The target is a nucleotidyltransferase from Leptospira, or possibly one domain of it.

Target sequence: MDLDLENLKEQIVALVHPRKIILFGSRANGTANDQSDYDILILMQNGTNKRAIAQFLYQNIENVDKPYDFIVATEETIEKYSNFPHLVYFHALKDGIELYAS

Starting minibinder, 93 residues: MSEKIRKLKAEIREALAGAERILNYLASRIGKLDPDQLRFFANFVKLYNASVALMNSGSEDERALRKAYVALKKYIRYYLRVYRDDDPPVIVK

Co-folded model of the target and the binder:
Amino acid sequence: MDLDLENLKEQIVALVHPRKIILFGSRANGTANDQSDYDILILMQNGTNKRAIAQFLYQNIENVDKPYDFIVATEETIEKYSNFPHLVYFHALKDGIELYAS
Amino acid sequence: MSEKIRKLKAEIREALAGAERILNYLASRIGKLDPDQLRFFANFVKLYNASVALMNSGSEDERALRKAYVALKKYIRYYLRVYRDDDPPVIVK
């Protein structure tokens, strides 16, 4: 795990206490370049306001010199959408790299 | 100009195009924006203008260019995830 990614993961854990953090997309499948996003799926418990979590993360994550994108999901989100191959959830769960699990 | 800077500038141009579309949309509905959205809009306009000025200067300052790029992507992602979370996220080709 590179230092920028470790830093990002540690901040997410401290800020929102997620159940899981999954890296997906180009940085997970080895096709990334230096300008590529960190595509991060953040799994929260049911009942979580996903939009508020995303807002809080974007407002409070600091000192990351690469672009990032936060996809916040709950267990209900995954149950509903994980079997749709055109959605990021399918690919994150199938091919993503788990960075954290509580 | 190095290959790294050329690629970064290409990414910044793409981000600026995306930012412009978002800003034009927000501007078209300015009377419907709440105070938080108005603050976001104003700050995003400032970032957009500063980034355009940086690009027009012909700068090859990688640190400045990278900061602009990361900030533009952050604002675009914030908009998409906080204000426009209309549909489940699709894989972008």

The site combines a target helix bearing Arg51, Gln55 and Tyr58, an acidic patch around Asp37 and Asp69, and a more hydrophobic stretch including Ile71, Leu87, Val88 and Tyr89. The binder meets it mainly with helix 3 and the C-terminal loop. All structures and binding effects described here are computed estimates, not measurements.

R66Y/R81K/V82A/I91N: predicted binding deteriorates sharply versus the starting design. Originally, binder Arg66 and Arg81 form salt bridges with target Asp34 and Asp69, while binder Val82 rests against target Gln55 and binder Ile91 against target His86, Val88 and His91. The variant cannot be placed reliably, so its contacts are unknown. Disturbed charge pairing and packing are plausible causes, but no single change can be blamed.

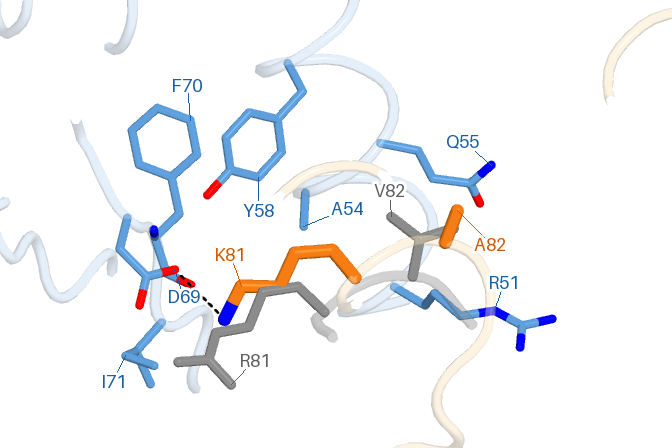
R81K/V82A near target Arg51, Gln55, Tyr58 and Asp69, with old side chains gray, new ones orange and target residues blue. Here and below, any dashes link polar atoms that lie close in one sampled model; the text counts only contacts that most of the models share.

The sequence containing L8A/R66H/R81E/P89A is predicted to bind far more loosely, again without a trustworthy pose. Binder Leu8 only grazes the target, but the other changes remove two salt-bridging arginines and a proline lying against target Ile71, Val88 and Tyr89. Binder Glu81 may also repel target Asp69. The starting design stays in place.

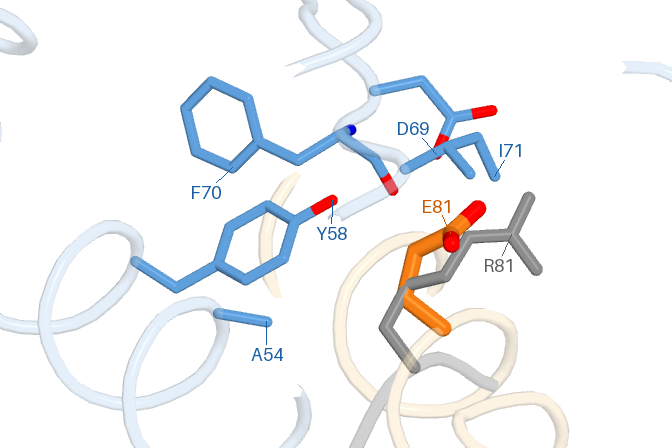
R81E beside target Tyr58, Asp69 and Ile71.

With R77Y, the binder is predicted to rank above the starting design. In helix 3, Arg77 pairs with target Asp37 and Asp69 and leans on target Tyr58. Tyrosine gives up both salt bridges but hydrogen-bonds to Asp37 and packs against all three residues, as well as target Tyr68. A ring with a polar tip seems to fill this spot better than a flexible cation. The change is carried forward.

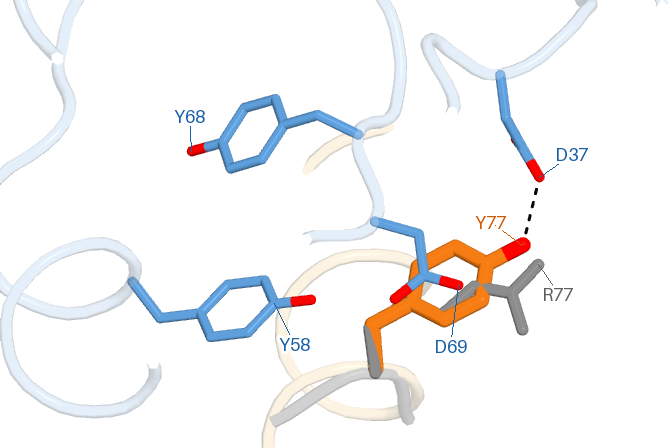
R77Y among target Asp37, Tyr58, Tyr68 and Asp69.

P88D is favorable for predicted binding and is also kept. In the binder's loop, Pro88 lies against target Tyr81 and Leu87, whereas aspartate finds no lasting partner. Binder Pro89 takes over those contacts and binder Val90 reaches target Ile71, while backbone hydrogen bonds from binder Pro89 and Ile91 disappear. The benefit may come from the loop settling differently, since the aspartate's own contacts do not explain it.

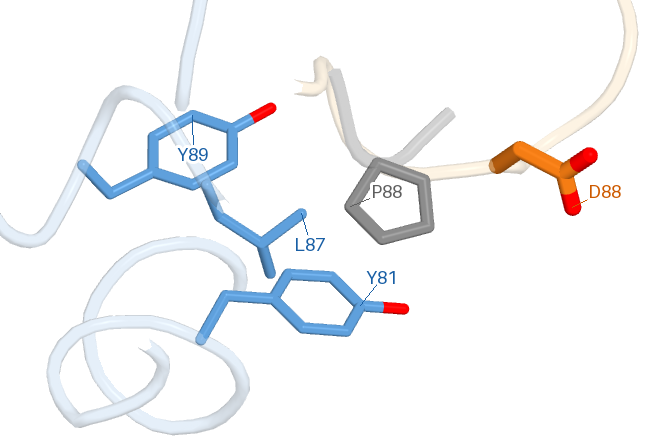
P88D near target Tyr81, Leu87 and Tyr89.

When it comes to Y78F, modelled binding stays where it is. Binder Tyr78, in helix 3, hydrogen-bonds to target Gln55 and Gln59. Phenylalanine cannot, but it packs against both and remains on target Tyr58. The hydroxyl appears dispensable, though removing it gains nothing and the change is not kept.

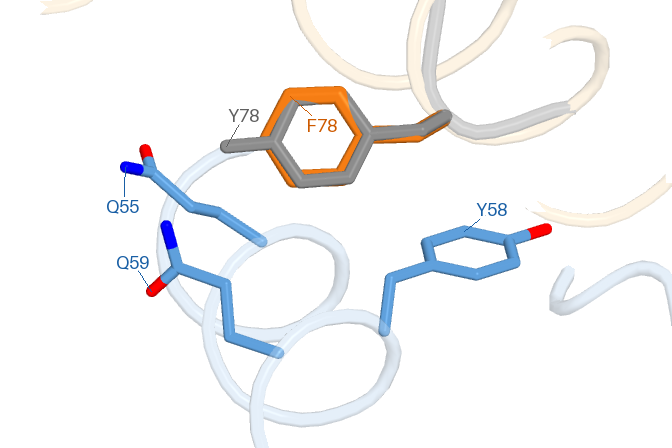
Y78F beside target Gln55, Tyr58 and Gln59.

P89I is computed to be affinity-neutral and is set aside. The binder's loop proline touches target Tyr81, Leu87 and Tyr89, of which isoleucine retains only Tyr81. Neighboring binder Asp88 gains contacts, including a salt bridge with target Lys50, which may offset the loss.

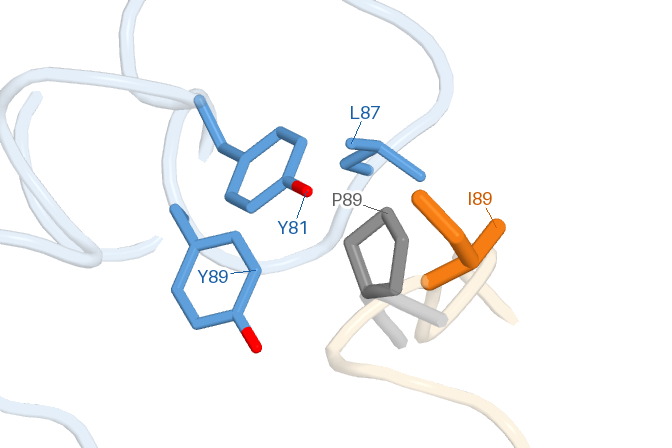
P89I near target Tyr81, Leu87 and Tyr89.

E11S/Y78M/D87N/I91P: predicted binding improves over the best design so far, and all four changes are carried forward. Binder Met78 keeps the packing against target Tyr58 but releases target Gln55 and Gln59, and Gln55 now hydrogen-bonds to binder Asp36 and Tyr83. In the loop, binder Asn87 gains a hydrogen bond to target Arg51 that aspartate does not make. Binder position 11 still touches target Gln35, and position 91 remains marginal. The redistributed hydrogen bonds may help, but this step isolates no change.

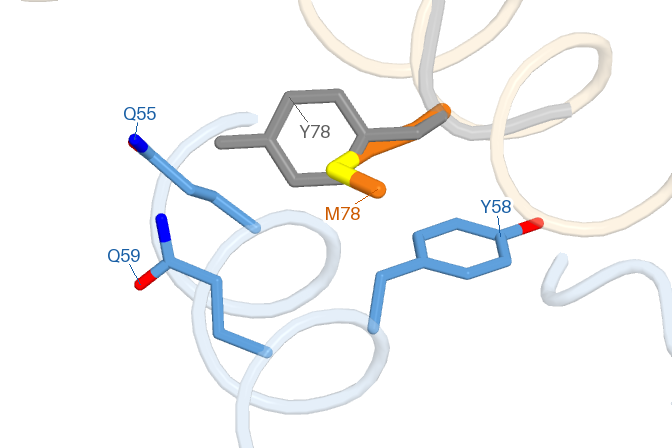
Y78M beside target Gln55, Tyr58 and Gln59.

The sequence containing D36K/R66P/R81L/D88L is expected to bind much more loosely and is dropped. Binder positions 36 and 66 lose hydrogen bonds to target Gln55 and the Asp34 backbone, and positions 81 and 88 lose salt bridges to target Asp69 and Lys50. Binder Leu81 packs along the target helix instead. Those polar losses could all contribute, and proline may also distort helix 3.

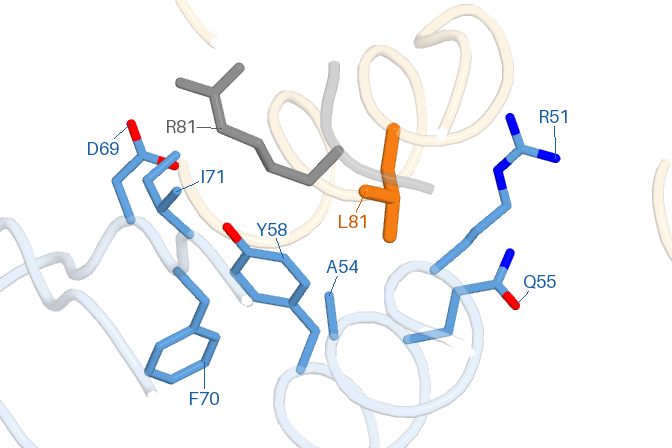
R81L among target Arg51, Ala54, Gln55, Tyr58 and Asp69.

With Y83W, the binder is predicted to rank alongside the best design so far, so tyrosine stays. At the end of helix 3, a hydrogen bond to target Gln55 gives way to ring packing against the same residue, and binder Asp36 also loses its bond there. The larger ring may roughly repay these losses.

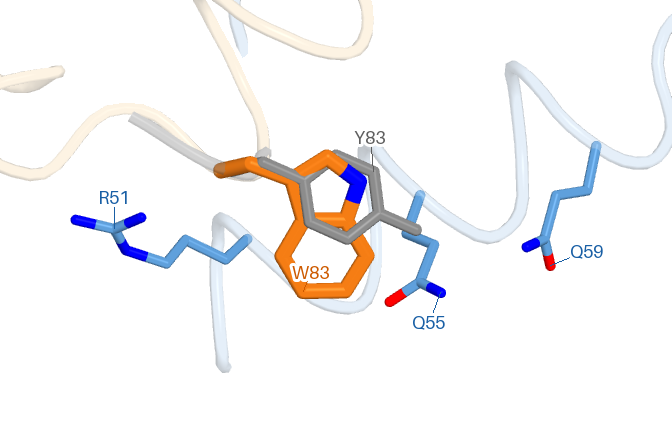
Y83W near target Arg51, Gln55 and Gln59.

Y77W has no appreciable predicted effect and is not adopted. Like tyrosine, tryptophan hydrogen-bonds to target Asp37 and lies against target Tyr58 and Asp69, although it misses target Tyr68 and the binder's loop loses bonds to target Arg51. This supports the idea that position 77 suits an aromatic hydrogen-bond donor.

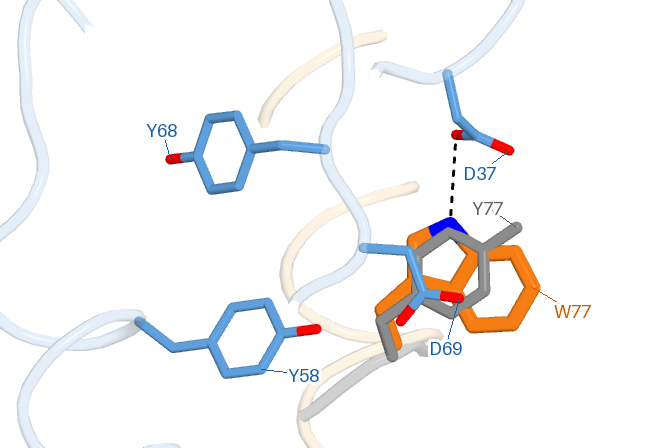
Y77W among target Asp37, Tyr58, Tyr68 and Asp69.

As for D85E, computed binding is essentially unchanged, and aspartate remains. Either loop residue hydrogen-bonds to target Arg51 through its own backbone, so a longer side chain presumably has little to add.

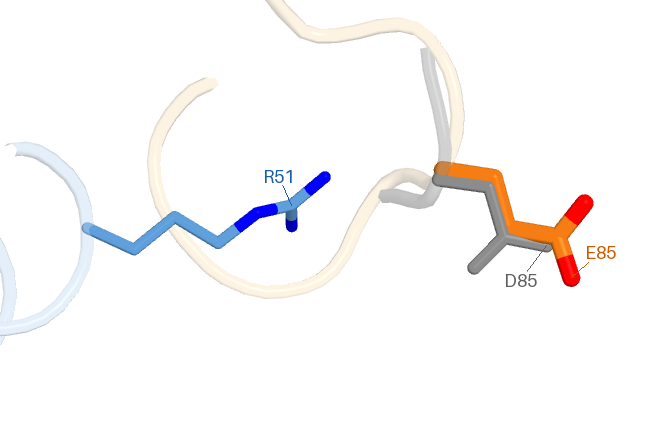
D85E beside target Arg51.

D88P is modelled as affinity-neutral, and binder Asp88 is retained. Restoring proline removes the salt bridge that aspartate now makes with target Lys50, along with bonds from binder Asp85 and Asn87 to target Arg51. The contacts do not explain why this costs nothing. The earlier advantage of aspartate may depend on the surrounding sequence, which has since changed.

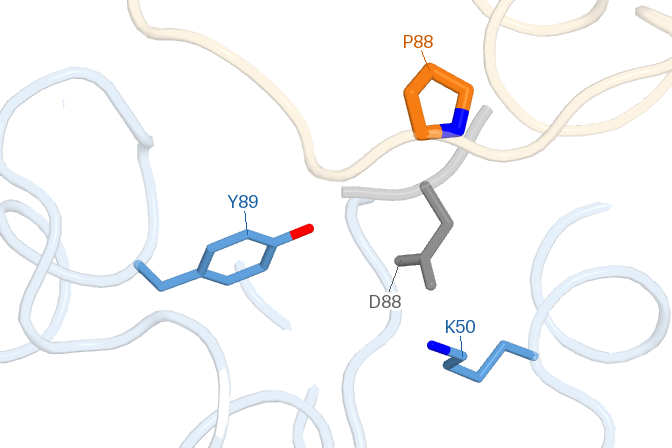
D88P near target Lys50 and Tyr89.

K74Q: predicted binding deteriorates versus the best design so far, so lysine stays. Binder Lys74, in helix 3, hydrogen-bonds to the backbone of target Tyr58 and lies against both that residue and target Tyr68. Glutamine engages only Tyr68, and binder contacts with target Gln35 and Asp65 also lapse. Lysine's length and charged tip probably help it span the two tyrosines.

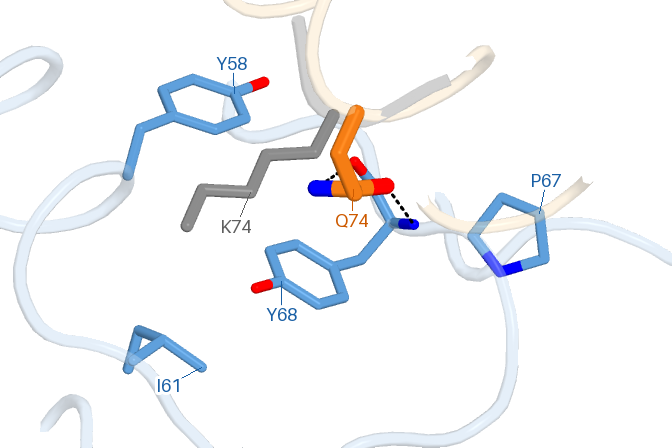
K74Q among target Tyr58, Ile61, Pro67 and Tyr68.

The sequence containing V52R/Y77R/V82A/K93R is predicted to bind far more weakly and is discarded. Binder position 52, in helix 2, has no stable target contact either way. Binder Ala82 still touches target Ala54 and Gln55, and binder Arg93 preserves lysine's salt bridges to target Asp37, Asp39 and Asp69. Binder Arg77 recovers its salt bridges but loses target Tyr68. Reversing the earlier gain at 77 is a likely contributor, though the other changes may share the cost.

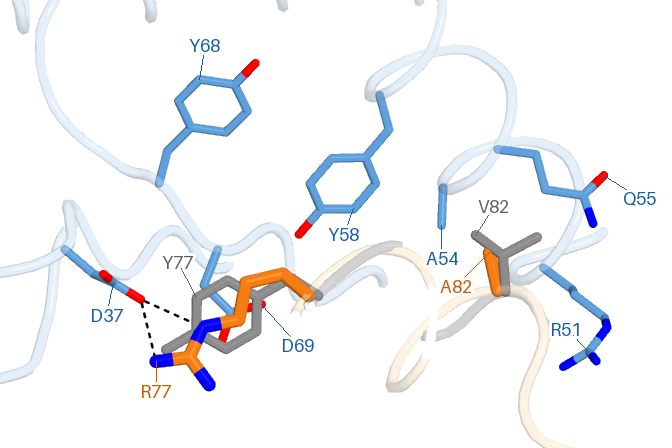
Y77R/V82A among target Asp37, Ala54, Gln55, Tyr58, Tyr68 and Asp69.

With K4R/K7I/V82I/K93D, the binder is predicted to rank below the best design so far, and nothing is kept. In helix 1, position 4 loses a faint contact with target Asp34, while Ile7 settles against target Gln35. Binder Ile82 packs more widely than valine, but the loop loses hydrogen bonds to target Arg51. Binder Asp93 forfeits the salt bridges to target Asp37, Asp39 and Asp69. Repulsion from that acidic patch is a reasonable suspect, though it is not tested alone.

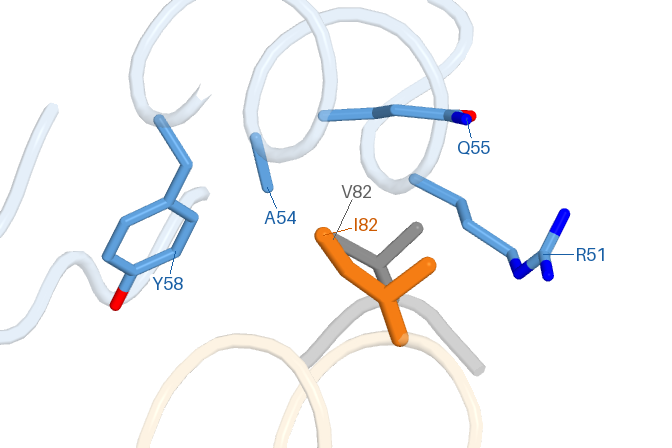
V82I beside target Arg51, Ala54, Gln55 and Tyr58.

S11P makes little difference to predicted binding and is passed over. Both residues touch target Gln35 from helix 1, as the original glutamate does, suggesting that this peripheral contact is undemanding.

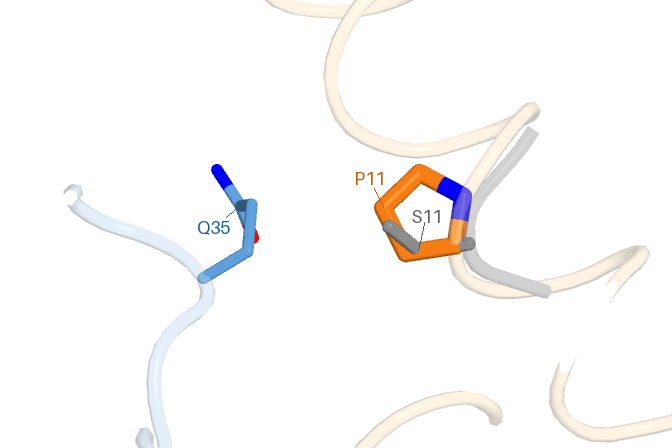
S11P beside target Gln35.

Turning to M78K, modelled binding stays level, and methionine remains. Lysine keeps the contact with target Tyr58 and adds a hydrogen bond to target Gln59, without evident benefit. Every residue tried at binder position 78 packs against Tyr58, which may matter more than its polar bonds.

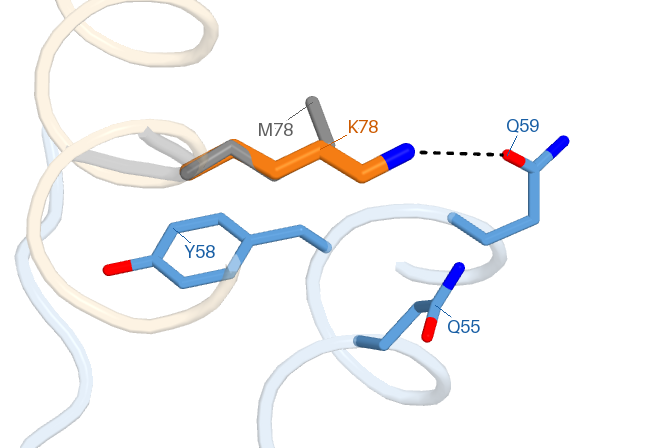
M78K beside target Gln55, Tyr58 and Gln59.

R81F is computed to be strongly affinity-reducing and is rejected. Binder Arg81 lies across target Tyr58 and Ile71 and ends in a salt bridge with target Asp69. Phenylalanine retains Ile71 but leaves Tyr58 and sets a nonpolar ring against the carboxylate, while binder contacts with target Gln35 are lost too. This single change suggests that arginine's reach and charge both matter, and it may partly explain the earlier losses in variants with lysine, glutamate or leucine here.

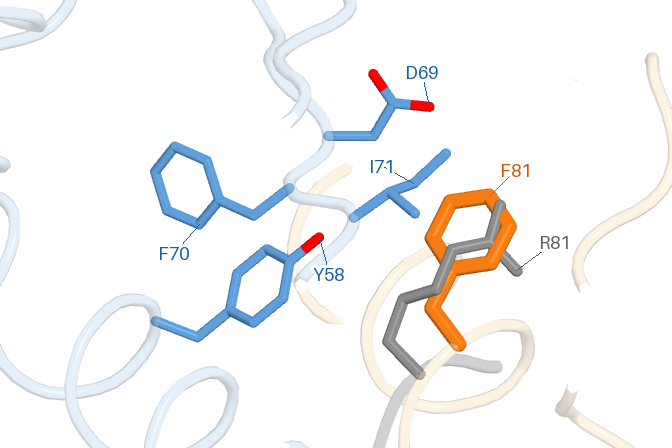
R81F beside target Tyr58, Asp69 and Ile71.

R66A: predicted binding holds steady, and the change is not kept. Binder Arg66, early in helix 3, now hydrogen-bonds to the backbone of target Asp34 and touches target Asp65. Alanine does neither, so these edge contacts appear to contribute little.

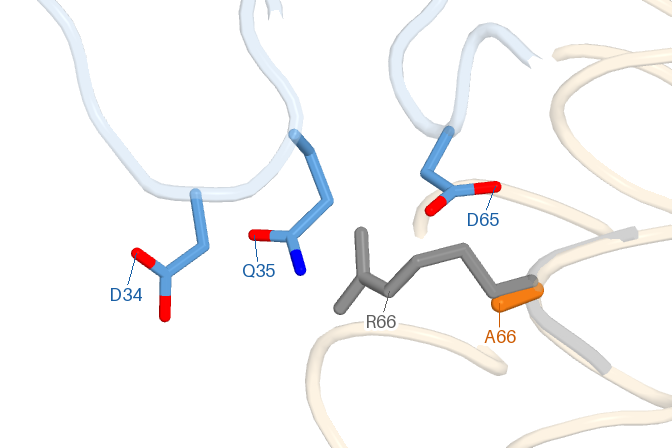
R66A near target Asp34, Gln35 and Asp65.

The best design overall carries E11S/R77Y/Y78M/D87N/P88D/I91P. It is predicted to bind far better than the starting design, with a confidently modelled interface.

Final sequence: MSEKIRKLKASIREALAGAERILNYLASRIGKLDPDQLRFFANFVKLYNASVALMNSGSEDERALRKAYVALKKYIYMYLRVYRDDNDPVPVK

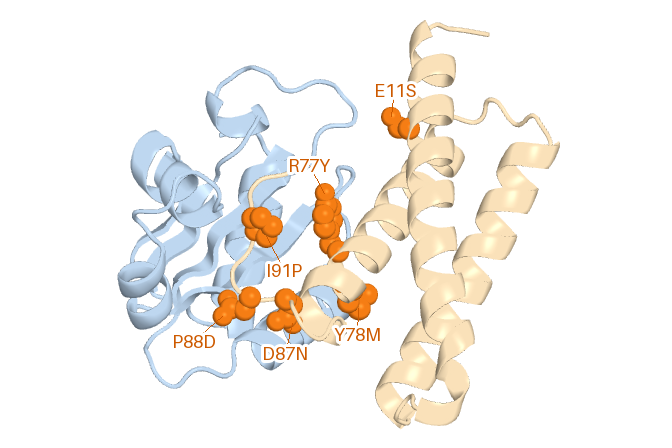
The final complex, with the target pale blue, the binder pale orange and side chains that differ from the start as orange spheres.

The predictions favor a binder whose helix 3 covers target Tyr58 while offering polar groups to the neighboring acids. The clearest preferences are for an aromatic hydrogen-bond donor, tyrosine or tryptophan, at binder position 77, arginine at 81 to reach target Asp69, and lysine at 74 to span target Tyr58 and Tyr68. Binder position 78 accepts aromatic or long flexible side chains. Binder Tyr69, Val70 and Lys73 extend the interface around target Pro67, and binder Val90 and Val92 pair their backbones with target Val88 and His86, but none of these five is varied.

A positive residue at binder position 93 appears to suit the acidic patch, although that evidence comes only from combined changes. Binder positions 11, 66, 83, 85 and 89 tolerate the single changes tried, and the value of aspartate at 88 seems to depend on context. The predictions argue against replacing binder Arg81, putting glutamine at 74, returning to arginine at 77 and, less certainly, placing an acid at 93. An added salt bridge or hydrogen bond is not enough by itself to improve predicted binding: the favored central residues combine a polar contact with close packing.